# Reshaping a minibinder against RimP

The starting design was an 81-residue minibinder with an arginine-rich tail, and it had no reliable pose on its target, the ribosome maturation factor RimP from the Terrabacteria group.

Target sequence: MNRIDEIKALVVPALKKQGFEVEEVTWISKERTLQISVHNLQGETDLEACAKASECISDMLDENDLMLEGYTLEVCSPGAEREIQDIHSIQDESYVHVEFKEAMNHHQSLEGYLVPTQEGYELHYREKAVLKKVKLNEENIAFLRYAVKF

Starting binder: MKEYSIEELIKLGFRPTKKGYVNYVPSNIPANVDPDEVERELEKGLEKEEKRMSRRERRLYRRARRRFLRLLRRILRRRRR

Folding the sequences together gives this model.
Amino acid sequence: MNRIDEIKALVVPALKKQGFEVEEVTWISKERTLQISVHNLQGETDLEACAKASECISDMLDENDLMLEGYTLEVCSPGAEREIQDIHSIQDESYVHVEFKEAMNHHQSLEGYLVPTQEGYELHYREKAVLKKVKLNEENIAFLRYAVKF
Amino acid sequence: MKEYSIEELIKLGFRPTKKGYVNYVPSNIPANVDPDEVERELEKGLEKEEKRMSRRERRLYRRARRRFLRLLRRILRRRRR
Repeated sequence: MNRIDEIKALVVPALKKQGFEVEEVTWISKERTLQISVHNLQGETDLEACAKASECISDMLDENDLMLEGYTLEVCSPGAEREIQDIHSIQDESYVHVEFKEAMNHHQSLEGYLVPTQEGYELHYREKAVLKKVKLNEENIAFLRYAVKF
Repeated sequence: MKEYSIEELIKLGFRPTKKGYVNYVPSNIPANVDPDEVERELEKGLEKEEKRMSRRERRLYRRARRRFLRLLRRILRRRRR
């Protein structure tokens, strides 16, 4: 069992008892940062809710010695740049970053609007002010996440 | 929607733990939060606390602070869209 799986096995049940659902757990090794996104099942996932969730998480990690060196725990609501595990869960237009298994339209990665259509999904992006579209599906996506448009 | 003071955002969203820091910025923060002002308030705190920190503690603090400010700025850009 890898460290992320050990962390999930510990914190997911504990957070569920506190009324939170864990969406993602990610380790960013260059930054020594553990990112955990949570959703408050009992109300808005506001600042105070996430402070409560983070306290639960940090106590659990400390009591079980899962983090041997200094680290940053980043607790967030789902959304800003979280990975999209299942493209079919997306029902509304969303701004995303995609990395392809093989280059599409001469790009290994793109940012743009993921648009649900009747036949699947399209990425709408601009290149030199021209709107372009590429089909997205499970067979051409290597990695998909939400993105913040700048 | 509740508006957060800068002091509340820092107090609840940038907190020490036994082994490091907790960073939290809600995705629904008010668009009127000024990230440069947040950075200035954190710098004030750093000056006072840094004298009490070891070199390792300072490095971890500065890393955590940078991550917090980066996350804050990224979320605020999304809110202003």

All structures and binding outcomes here were predicted by a model, not measured. Each round applied one or more swaps to the best design so far and was judged against it.

## Round 1: R67M

Binder R67, in the third helix, had no dependable contacts to begin with. The predicted effect of R67M on binding was detrimental. The complex remained uncertain with methionine, leaving no structural explanation.

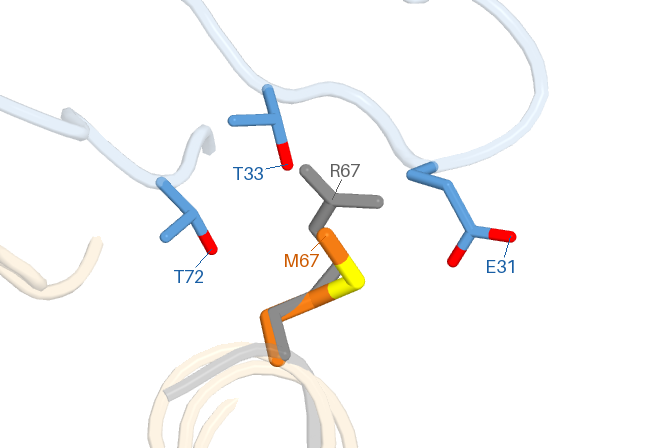
R67M near target E31, T33 and T72, with the old binder laid onto the new pose (old side chain gray, new orange, target residues blue). Throughout, dashed lines are the polar contacts of just the one model drawn; the description keeps to bonds found in a majority of the models.

## Round 2: R81Y

R81, the binder's last residue, also had no known partner. The model suggested that R81Y left affinity about where it was. The tyrosine found no lasting hold on the target and was not kept.

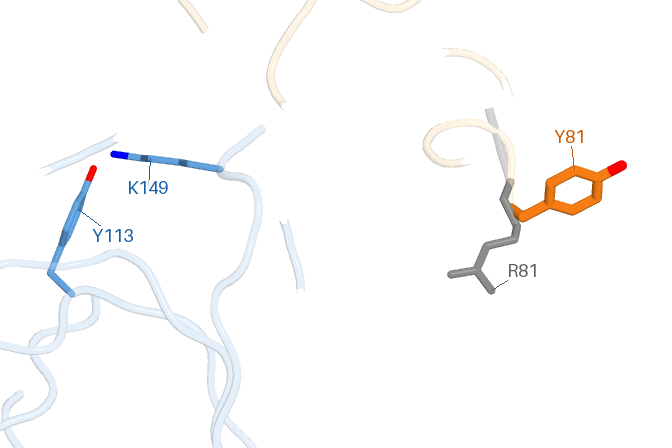
R81Y with target Y113 and K149.

## Round 3: K19M

Binder K19 lay in a loop whose placement on RimP was still unknown. Modelled with the target, the K19M variant seemed a weaker binder. It did not dock convincingly either, so the reason was unclear.

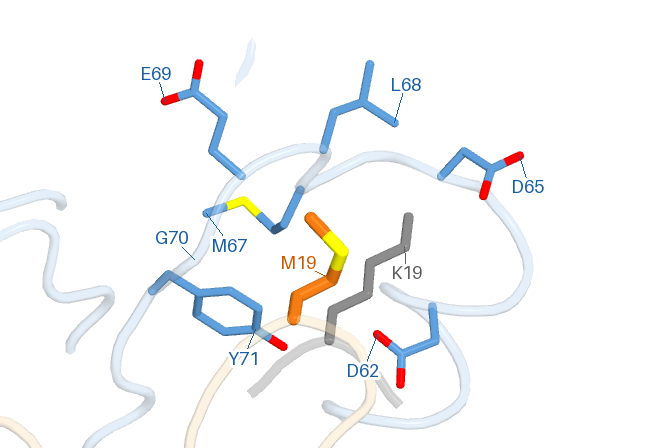
K19M with target D62, D65 and M67 through Y71.

## Round 4: N23I

N23 sat in the binder's second strand, with no established contacts. The computed effect of N23I on binding was favorable, and this became the best design so far.

A defined pose emerged. I23 rested against target T72 and E74, while its backbone hydrogen-bonded to target L73 and V75, pairing strand with strand. Isoleucine's branched side chain suits a β-strand much better than asparagine does, so it probably steadied the shape needed for pairing.

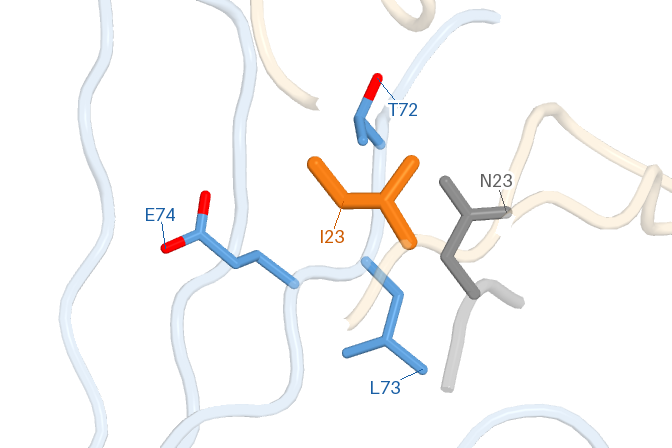
N23I with target T72, L73 and E74.

## Round 5: Y21A

Binder Y21, on the same strand, made backbone hydrogen bonds with target Y71 and L73. The model suggested that Y21A left affinity essentially unchanged. Alanine preserved those bonds, which need no ring, although binder Y4 lost its hydrogen bond to the target's L47 backbone. Tyrosine stayed.

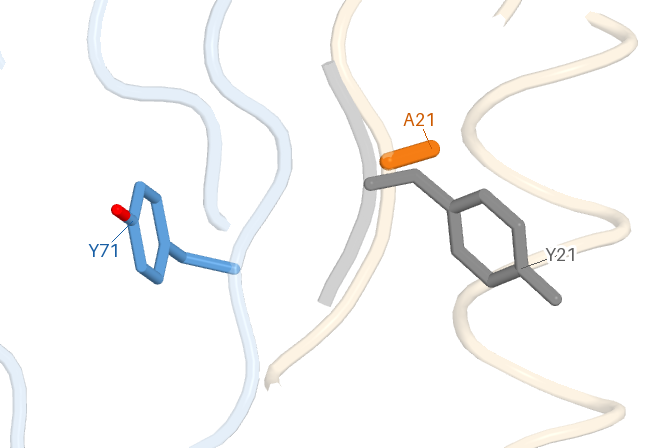
Y21A with target Y71.

## Round 6: R63D

Binder R63, in the third helix, leaned on target R32 despite their shared positive charge and hydrogen-bonded to the target's G70 backbone. The modelled R63D variant appeared to bind about equally well. Aspartate made no steady contact, and the binder lost links from K19 to target D65 and from N28 to target E44. Relief from repulsion may have offset these losses. The swap was dropped.

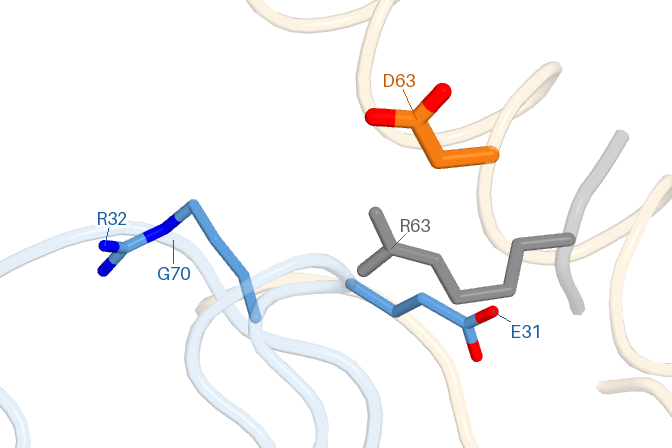
R63D with target E31, R32 and G70.

## Round 7: K18S+Y24V

Binder K18, in a loop, lay against target D62. Binder Y24, in the second strand, touched target L47, C50, A51, S54 and V75 and hydrogen-bonded to the A51 backbone. The predicted effect of K18S+Y24V on binding was strongly favorable, and both swaps were carried forward.

S18 hydrogen-bonded to D62, and V24 nestled against L47, C50 and A51. Elsewhere, binder R15 gained contacts with target E55 and S58, and binder Y4 traded its bond to L47 for packing against target E48. Smaller side chains may have let the binder settle more snugly along the target's helix, but neither swap was tested alone, so the credit belongs to the pair.

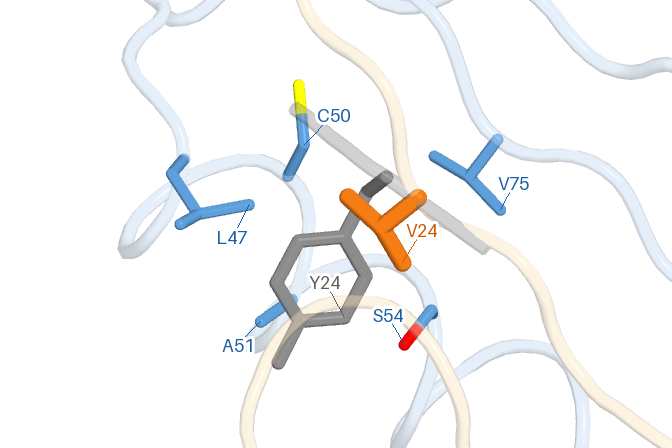
Y24V with target L47, C50, A51, S54 and V75.

## Round 8: R79L

Binder R79, near the end of the third helix, had no regular partner on RimP. The model suggested that R79L left affinity much as before. Leucine stayed out of the interface too, which likely explains the indifference despite some reshuffled contacts elsewhere. It was not adopted.

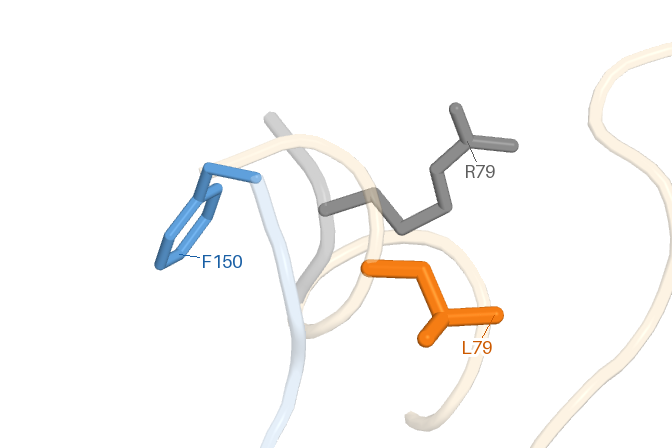
R79L with target F150.

## Round 9: R63Y

At this stage, binder R63 still rested on target R32. In the modelled complex, the R63Y variant looked like a weaker binder. Tyrosine lay against target E31 instead, while binder S18 let go of target D62 and binder R15 of target E55 and S58. The ring may have nudged the binder out of position.

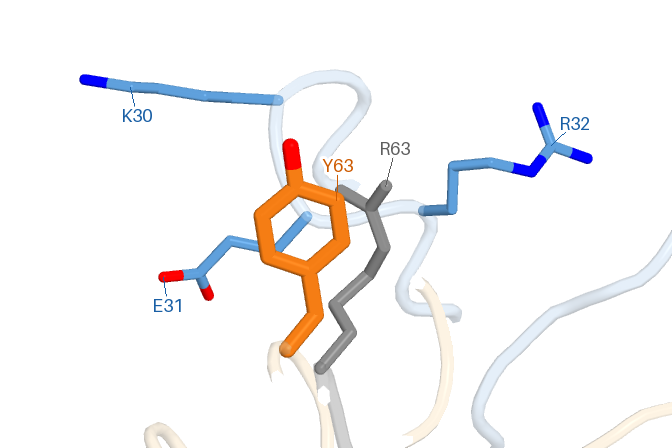
R63Y with target K30, E31 and R32.

## Round 10: S27L+N28G

Both residues sat in the loop after the binder's second strand. S27 hydrogen-bonded to target S77, while N28 bonded to target E44 and the T45 backbone and touched D46. The computed effect of S27L+N28G on binding was detrimental.

L27 kept a backbone bond to S77 and reached target G79 and A80, but G28 held nothing. Giving up polar side chains beside a polar loop plausibly cost more than the new packing returned, though the swaps were not separated.

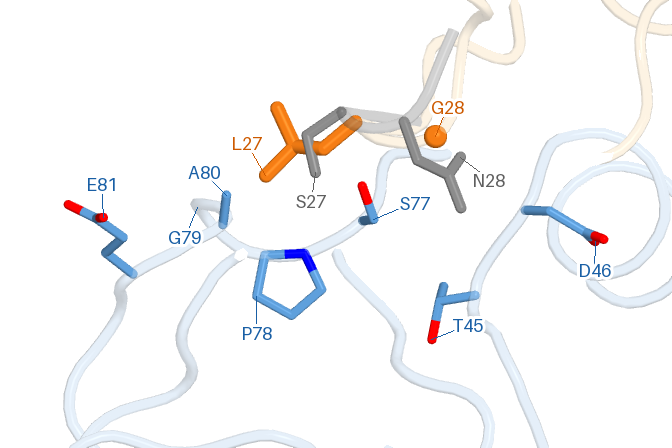
S27L+N28G with target T45, D46 and S77 through E81.

## Round 11: R63F+R70F

In the binder's third helix, R63 touched target R32 and R70 formed a salt bridge with target E31. The model suggested that R63F+R70F left affinity lower than before. Neither phenylalanine engaged the target consistently, and binder Y4 and R15 lost contacts too. The missing salt bridge was a plausible cause, but either swap could have contributed.

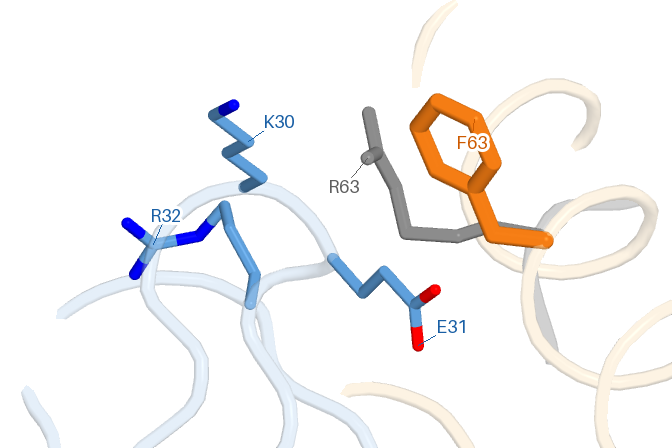
R63F with target K30, E31 and R32.

## Round 12: L71R

Binder L71, also in the third helix, rested against the acidic target residue E74. The modelled L71R variant seemed a stronger binder and became the best design so far. Arginine kept the packing and added a salt bridge to E74. It probably suited the site because its long stem can cover a surface as leucine does, while its tip complements the charge.

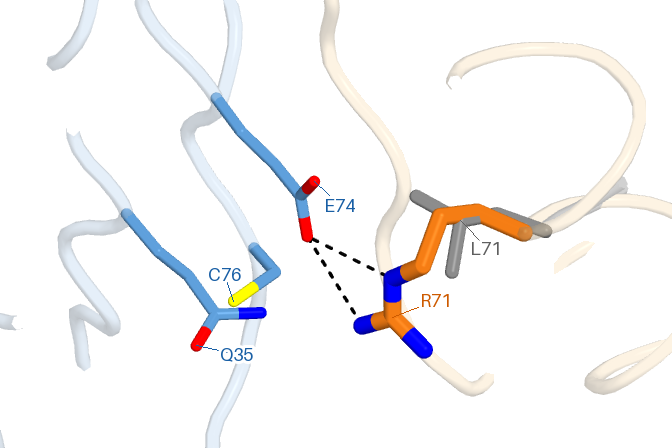
L71R with target Q35, E74 and C76.

## Round 13: Y21A

This swap returned on the updated binder, where Y21 made a backbone hydrogen bond with target L73. The predicted effect of Y21A on binding was detrimental this time. That bond survived, but binder R15 lost its hold on target S54, E55 and S58. The ring may have supported the binder's own fold, though the contacts did not explain why its removal was tolerated in round 5.

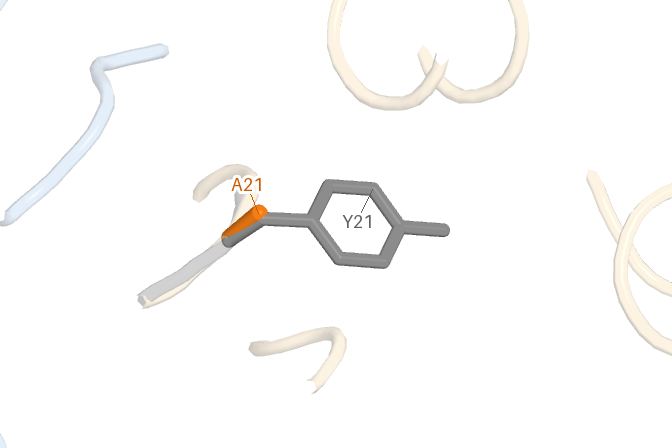
Y21A, with the old binder laid onto the new pose and no target residue near enough to draw.

## Round 14: L12R+Y21A

Binder L12, in the first helix, packed against target L47 and A51, and binder Y21 paired with the target's L73 backbone. The model suggested that L12R+Y21A reduced affinity. R12 touched L47 and E48 but not A51, and binder R15 again lost its contacts. A charge seems ill suited to that hydrophobic patch, but Y21A was already unfavorable alone, so L12R could not be blamed separately.

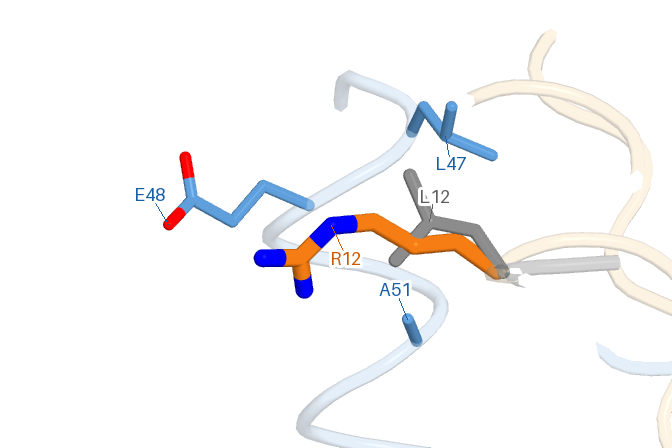
L12R with target L47, E48 and A51.

## Round 15: K19H

Binder K19 now formed a salt bridge with target D65, lay against Y71 and made backbone bonds with G70 and Y71. The modelled K19H variant appeared no different in binding strength, and lysine stayed.

Histidine gave up the salt bridge but hydrogen-bonded to the target's M67 and L68 backbone and packed against L68 and Y71, perhaps an even trade. Binder R15 lost its contacts here as well, so that loss alone need not mean weaker predicted binding.

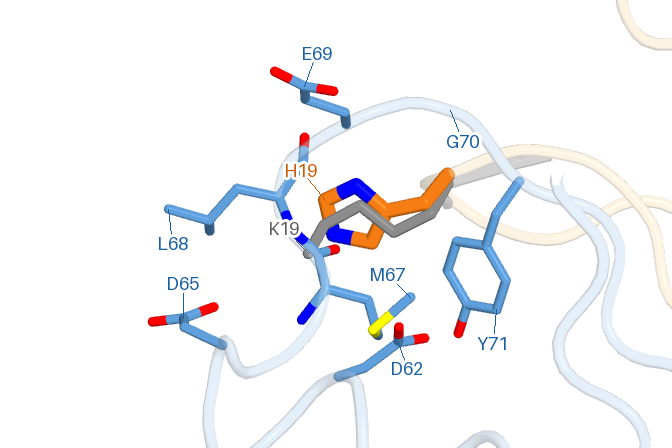
K19H with target D62, D65 and M67 through Y71.

## Round 16: N32D

Binder N32 sat in a loop with no persistent target contact. The computed effect of N32D on binding was neutral. Aspartate was equally unengaged, so its charge presumably had little to act on. The swap was set aside.

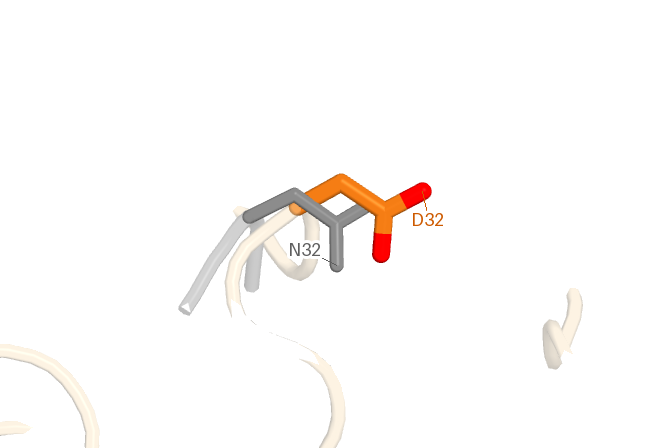
N32D, with no target residue near enough to draw.

## Round 17: K19N

Binder K19 still held target D65, G70 and Y71. The model suggested that K19N left affinity roughly where it was, and it was not kept. Asparagine bonded to the target's M67 and Y71 backbone and touched L68 and Y71. As with histidine, other polar contacts apparently made up for the salt bridge.

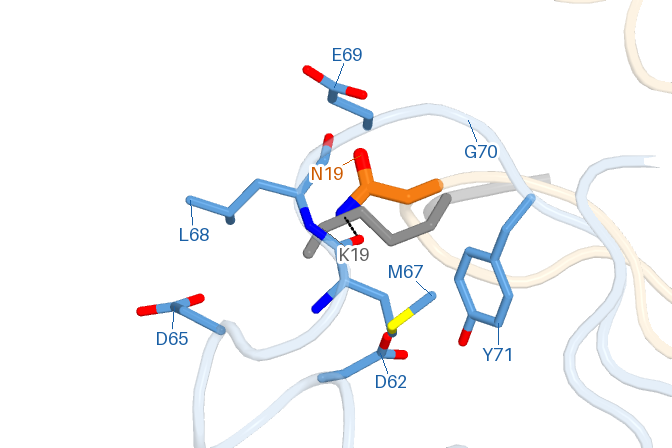
K19N with target D62, D65 and M67 through Y71.

## What RimP wants from a binder

The best design overall came from round 12 and carried K18S+N23I+Y24V+L71R. It was predicted to bind far better than the start, with a confidently modelled interface.

Final binder: MKEYSIEELIKLGFRPTSKGYVIVVPSNIPANVDPDEVERELEKGLEKEEKRMSRRERRLYRRARRRFLRRLRRILRRRRR

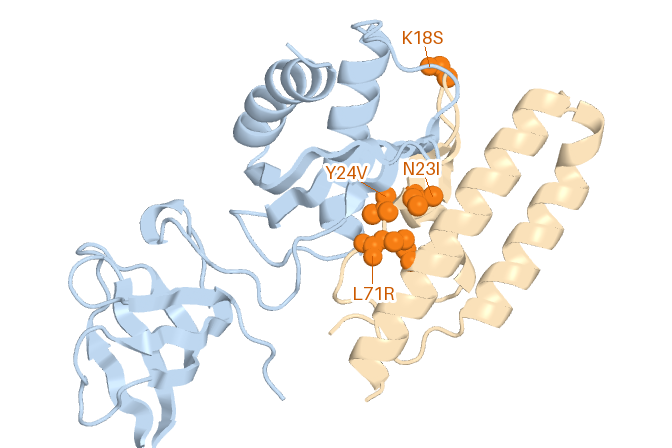
The final complex, with the target pale blue, the binder pale orange and side chains that differ from the start as orange spheres.

Above all, the predictions favor a binder strand, around positions 21 to 25, that pairs with the target's backbone at L73 and V75, with a β-branched hydrophobic residue at binder position 23. Beside it, binder L9, L12 and V24 cover the hydrophobic patch around target L47. Compact valine at 24 was favored together with serine at 18, which reaches target D62.

Around this core, the predictions favor polar and charged partners. Binder R71 and R67 meet target E74, binder R67 and R70 meet target E31, and binder S27 and N28 hydrogen-bond to target S77 and E44. Binder position 19 accepted lysine, histidine or asparagine, while the swaps at 32, 79 and 81 made little difference.

The predictions argue against aromatic swaps at binder 63, alone or with 70, against stripping the polar pair at 27 and 28, and against trimming binder Y21 to alanine once the rest of the interface is in place.